Mutating a minibinder against a YqcC family protein

The target was a YqcC family protein from Thalassotalea.

Target sequence: MNKSQQLKDLLVALQSELEVLALWQTELPSAAQLASTQPFCVDTLRFEQWLQFIFIPRISAMMDAKQPLPSQISLCPMAEESFKSHGEKAAKLINTIADIDELLSGQRHQTLFVQPQEFRL

Starting binder: RRRSRLYLVPIQDEDDNFFAYFVRVDGDTLTIRDDDDGDTIRVTIDLDDDENAYRVFDPSKGRYLNVRLIPR

Structure prediction before any mutation:
Amino acid sequence: MNKSQQLKDLLVALQSELEVLALWQTELPSAAQLASTQPFCVDTLRFEQWLQFIFIPRISAMMDAKQPLPSQISLCPMAEESFKSHGEKAAKLINTIADIDELLSGQRHQTLFVQPQEFRL
Amino acid sequence: RRRSRLYLVPIQDEDDNFFAYFVRVDGDTLTIRDDDDGDTIRVTIDLDDDENAYRVFDPSKGRYLNVRLIPR
């Protein structure tokens, strides 16, 4: 299956899981927040805001422009720390992010809710 | 007496690659490396500094990284 189509499906799932947890917001962060030079805008944005307003739009624009996709991606450590208070409710969200890591980098960077390989297809 | 500490280490490079790792450190220096089959990143940071945000040079790739340290 086409990597670009698989990624499109994963970004749809990512938005859906953020919505399920009420982490998808309608209000745009300020221009100053979005302009942070810190990794993941960790000084100005929550991780779910970075996903919604930076990561998803940037990856979508790259796919639409047929640009090379990032090959060095490791999002799960941020997700596991950021969503730790959600407990098991975040399991699907974290697994979706792990699928994105694996698709783009070839590596699955999760430590929580890890499914045995025999159950992942 | 030896203390180990776990850090969450978010990183962004000049090409907008985004990495984060959990790194356990036994000492005053943090070295980040991706032990997977992908690219290896090696960054050494002096943990005796009070800073939690760094711009460091990665000589293996000839590029700068923005790095943040978050103790767990």
């Amino acid at each position: 299956m086409n990597k670009s189509q698989q990624l499109k499906d994963l970004l749809v799932a990512l938005q859906s899981e953020l919505e399920v947890l009420a982490l998808w917001q309608t209000e745009l962060p300020s221009a100053a927040q979005l302009a942070s030079t810190q990794p993941f805008c960790v000084d100005t944005l929550r991780f779910e805001q970075w996903l919604q307003f930076i990561f998803i739009p940037r990856i979508s624009a790259m796919m639409d422009a047929k640009q090379p996709l990032p090959s060095q991606i490791s999002l799960c450590p941020m997700a596991e720390e950021s969503f730790k208070s959600h407990g098991e409710k975040a399991a699907k969200l974290i697994n979706t992010i792990a699928d994105i890591d694996e698709l783009l980098s070839g590596q699955r960077h999760q430590t929580l809710f890890v499914q045995p390989q025999e159950f992942r297809l | 007496r030896r203390r180990s500490r776990l850090y969450l280490v978010p990183i962004q490079d000049e090409d907008d690659n985004f990495f984060a790792y959990f790194v356990r450190v036994d000492g005053d220096t943090l070295t980040i490396r991706d032990d997977d089959d992908g690219d290896t990143i090696r960054v050494t940071i002096d943990l005796d500094d009070d800073e939690n945000a760094y711009r460091v040079f990665d000589p293996s790739k000839g590029r700068y990284l923005n790095v943040r340290l978050i103790p767990r």

Every structure and binding outcome described here came from prediction, and none from measurement.

The phenylalanine 18 to leucine variant was predicted to leave the binder less able to bind than the starting design, which served as the template. In the binder's second strand, Phe18 lay against the target's Phe40 and Trp50 and made a backbone hydrogen bond with its Ser74. Leucine preserved these contacts and added the target's Pro39, but probably matched the aromatic neighbours less well than a flat ring.

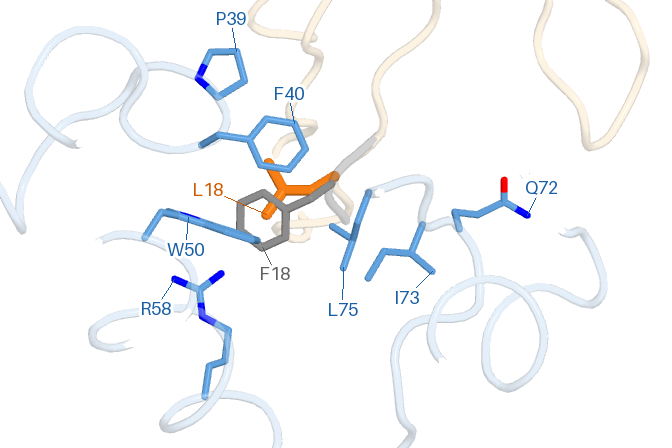
Phenylalanine 18 to leucine, with the old side chain gray, the new one orange and target residues, including Phe40 and Trp50, blue. Throughout, dashed lines are the polar contacts of just the one model drawn; some don't hold up in repeat predictions, and the text doesn't count them.

Mutating arginine 72 to tyrosine decreased the predicted affinity. This loop residue at the binder's end had formed a salt bridge with the target's Glu81. Tyrosine merely rested against the glutamate, and the lost charge pairing plausibly accounted for the decline.

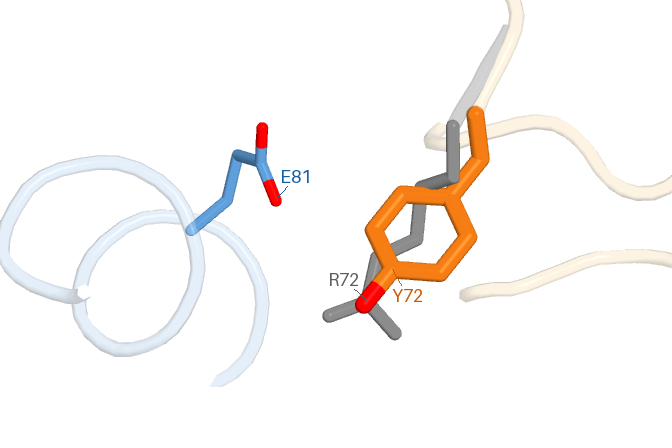
Arginine 72 to tyrosine, beside the target's Glu81.

For phenylalanine 19 to serine, the computed affinity hardly departed from the template's. The second-strand ring had covered the target's Gln72, Ile73 and Ser74, whereas serine hydrogen-bonded to the backbone of Gln72, and the binder's Phe18 picked up Ile73. These gains may have offset the missing ring.

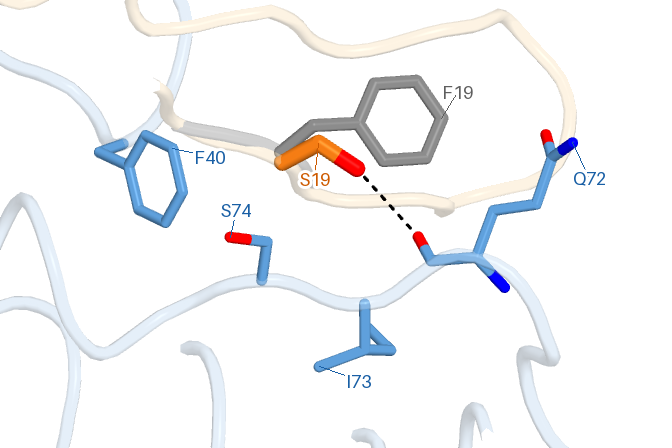
Phenylalanine 19 to serine, with the target's Gln72, Ile73 and Ser74.

With asparagine 17 to aspartate, predicted binding fell sharply. Asn17, also in the second strand, had leaned on the target's Gln72, which aspartate scarcely reached. Extra negative charge beside the binder's acidic residues 13 to 16 may have been unfavorable, though the contacts alone did not explain so large a fall.

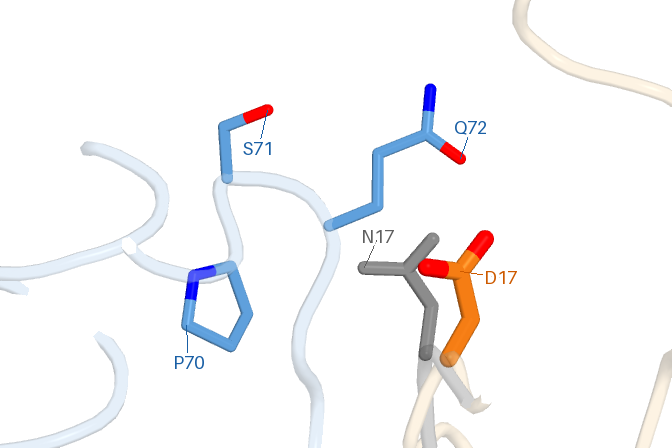
Asparagine 17 to aspartate, near the target's Pro70, Ser71 and Gln72.

The proline 10 to glutamine variant was modelled as a far worse binder than the template. From the first strand, Pro10 had contacted the target's Phe40 and Met78. The variant had no reliable docked arrangement, perhaps because a polar amide was poorly suited to this hydrophobic patch.

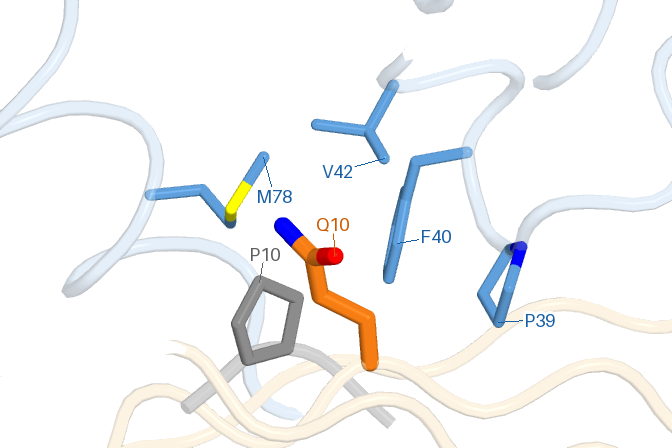
Proline 10 to glutamine, with the target's Pro39, Phe40, Val42 and Met78.

Changing alanine 20 to valine produced a much weaker binder in prediction. Ala20, in the second strand, nestled against the target's Phe40, Pro77 and Met78 while its backbone hydrogen-bonded to Ser74. The valine variant could not be placed with confidence, suggesting too little room for a branched side chain.

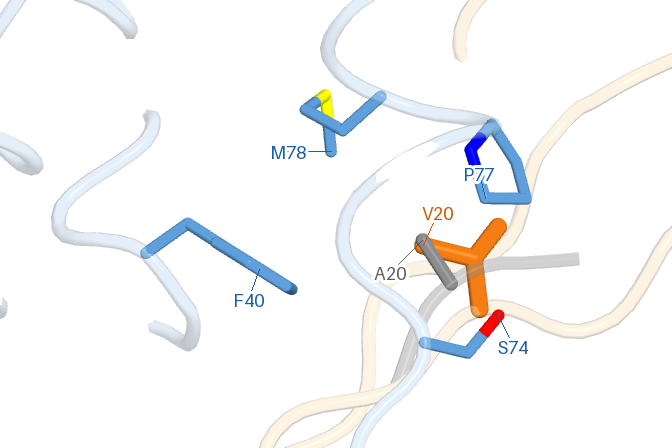
Alanine 20 to valine, among the target's Phe40, Ser74, Pro77 and Met78.

The alanine 20 to isoleucine variant was expected to be far less able to bind. Again no dependable complex emerged. Isoleucine offered more hydrophobic surface than alanine, but its bulk presumably prevented the close approach that backbone pairing with the target's Ser74 required.

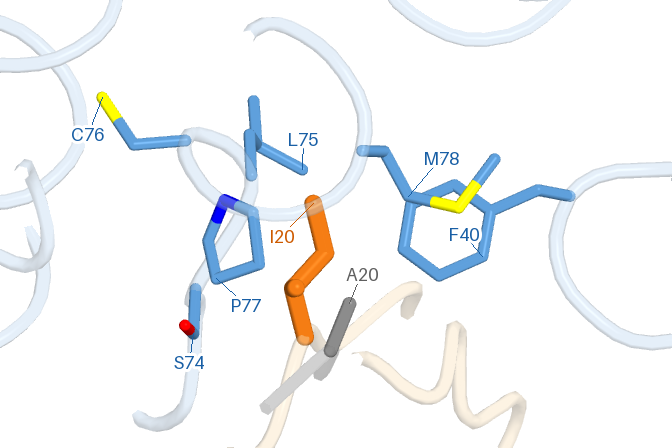
Alanine 20 to isoleucine, laid onto the template's pose near the target's Phe40, Ser74, Pro77 and Met78.

Mutating asparagine 17 to phenylalanine lowered the computed affinity. The ring only grazed the target's Gln72, which exchanged its hydrogen bond with the binder's Arg63 for one with Lys61. Since both an acid and an aromatic loosened position 17's contact with Gln72, a compact neutral amide seemed the better fit.

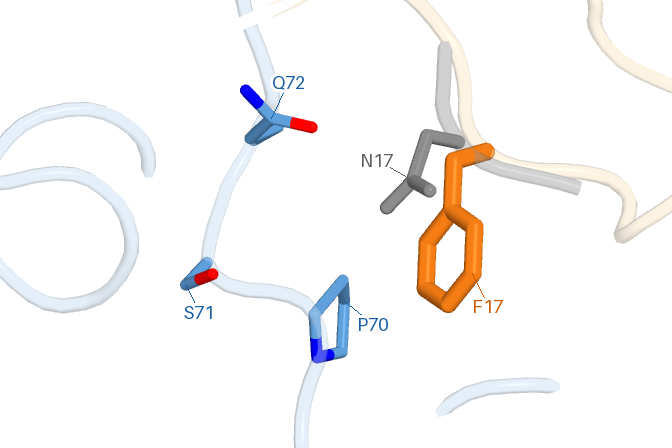
Asparagine 17 to phenylalanine, near the target's Pro70, Ser71 and Gln72.

For alanine 20 to aspartate, the predicted affinity declined steeply from the template's, and the binding geometry became uncertain. A carboxylate in alanine's place would have to shed water against the target's Phe40, Pro77 and Met78. Like valine and isoleucine, it was probably also too large.

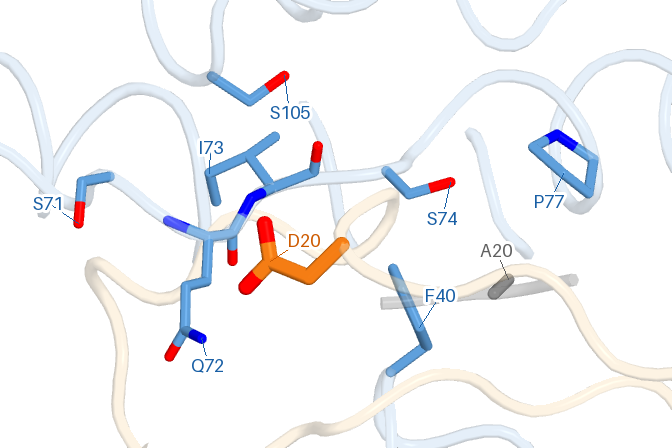
Alanine 20 to aspartate, laid onto the template's pose near the target's Phe40, Ser74 and Pro77.

With phenylalanine 18 to histidine, modelled binding dropped heavily, and no trustworthy pose remained. Histidine retained a ring, but a smaller and more polar one, so aromaticity alone appeared insufficient beside the target's Phe40 and Trp50.

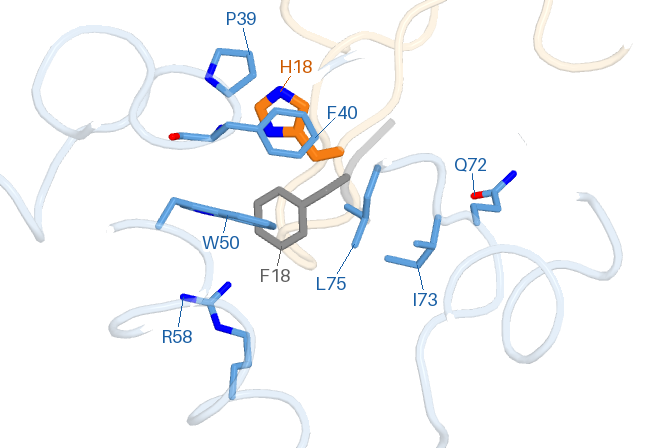
Phenylalanine 18 to histidine, laid onto the template's pose near the target's Pro39, Phe40 and Trp50.

The isoleucine 11 to tyrosine variant was predicted to be a worse binder than the template. Both side chains at this first-strand position only brushed the target's Pro39 and Phe40. The effect may have been indirect: despite some new contacts elsewhere, the binder's Arg63 lost its hydrogen bond to the target's Gln72, and its Asn66 no longer pressed on Pro39.

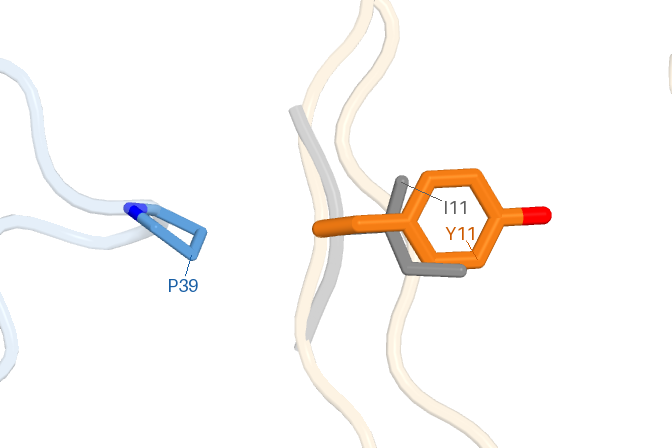
Isoleucine 11 to tyrosine, beside the target's Pro39.

Changing phenylalanine 18 to glutamine gave a much weaker predicted binder, with no convincing placement on the target. Both polar replacements had now fared far worse, whereas leucine had at least stayed docked. The target's Phe40 and Trp50 apparently called for a hydrophobic partner, preferably a large aromatic one.

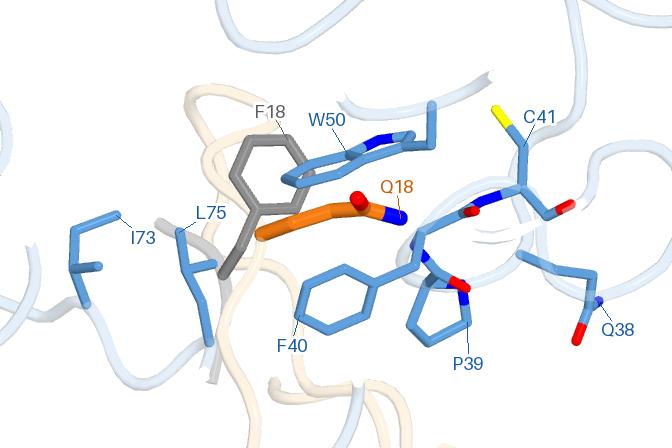
Phenylalanine 18 to glutamine, laid onto the template's pose near the target's Pro39, Phe40 and Trp50.

The phenylalanine 22 to leucine variant was expected to bind about as well as the template. Phe22, further along the second strand, had touched the target's Pro77, while leucine made no lasting contact. That interaction therefore seemed to contribute little.

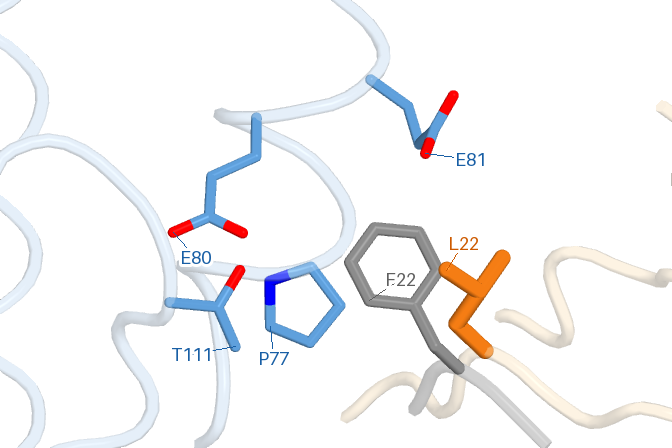
Phenylalanine 22 to leucine, near the target's Pro77, Glu80 and Glu81.

Mutating proline 10 to leucine increased the predicted affinity, and this variant became the template. Leucine kept proline's contacts with the target's Phe40 and Met78 and extended to Pro39 and Val42, while the binder's Tyr21 met the target's Ser74. Glutamine would also have freed the strand from proline's backbone constraint, so the benefit more likely came from fuller hydrophobic packing.

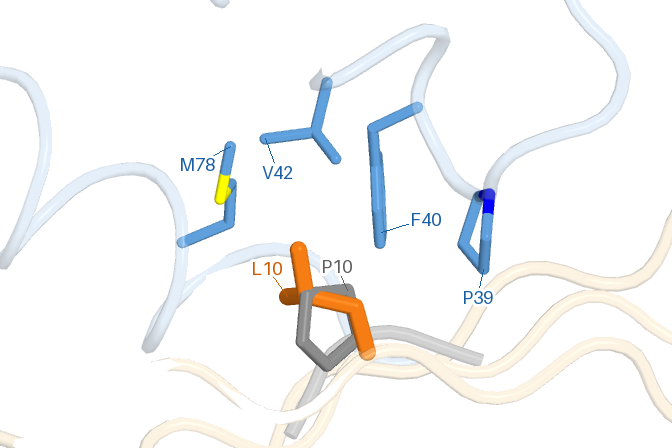
Proline 10 to leucine, with the target's Pro39, Phe40, Val42 and Met78.

For phenylalanine 22 to tryptophan, the computed affinity stayed close to that of the Leu10 template, which was retained. The larger ring lay against the target's Glu81 instead of Pro77, and the binder's Ala20 and Tyr21 lost contact with Pro77 and Ser74, respectively. As with leucine, the position seemed tolerant but unrewarding.

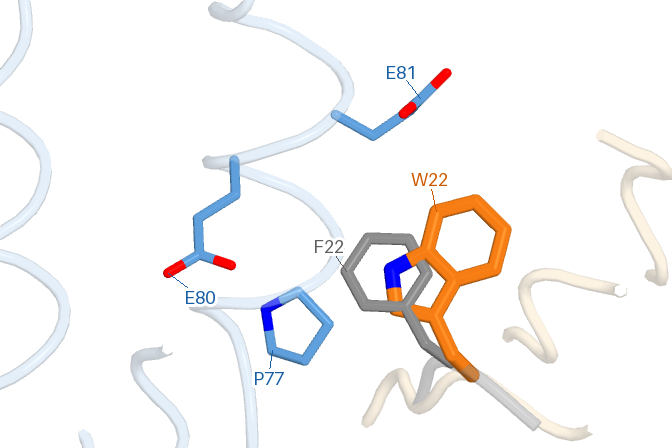
Phenylalanine 22 to tryptophan, near the target's Pro77, Glu80 and Glu81.

With aspartate 36 to asparagine, predicted binding rose, and the variant became the template. In the Leu10 design, this third-strand aspartate had no persistent target contact. Asparagine settled against the target's Gln107, although the binder's Tyr21 left Ser74. A neutral amide may have been easier to hold against the glutamine than a strongly hydrated carboxylate.

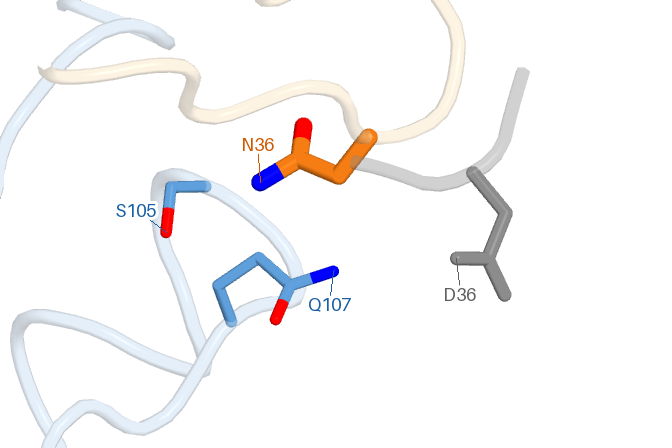
Aspartate 36 to asparagine, with the earlier binder laid onto the new pose beside the target's Ser105 and Gln107.

The best design overall carried proline 10 to leucine and aspartate 36 to asparagine. It was predicted to bind better than the starting design, with a confidently modelled interface.

Final binder: RRRSRLYLVLIQDEDDNFFAYFVRVDGDTLTIRDDNDGDTIRVTIDLDDDENAYRVFDPSKGRYLNVRLIPR

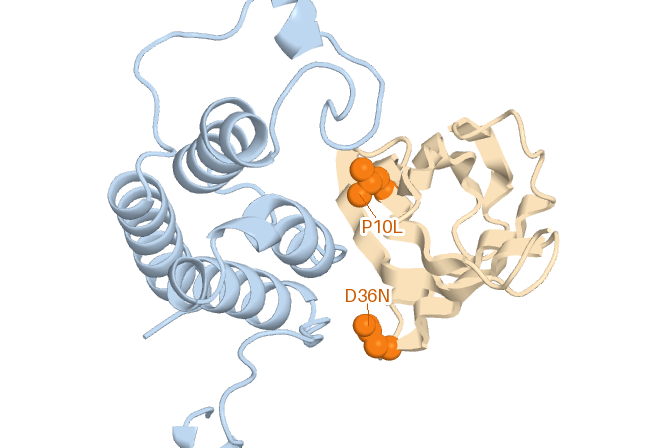
The final complex, with the target pale blue, the binder pale orange and the mutated side chains as orange spheres.

The predictions favored a binder whose second strand paired with the target's Ser74 through the backbones of residues 18 and 20. Around that pairing, they favored phenylalanine at 18 against the target's Phe40 and Trp50, a small alanine at 20 against Phe40, Pro77 and Met78, and leucine at 10 across Pro39, Phe40, Val42 and Met78. On the polar side of the interface, they preferred asparagines at 17 and 36, facing the target's Gln72 and Gln107, and arginine at 72 to pair with its Glu81. Binder positions 19 and 22 tolerated the replacements tried. The changes to avoid were polar side chains at 10 or 18, added bulk or charge at 20, aspartate or phenylalanine at 17, and tyrosine at 11 or 72.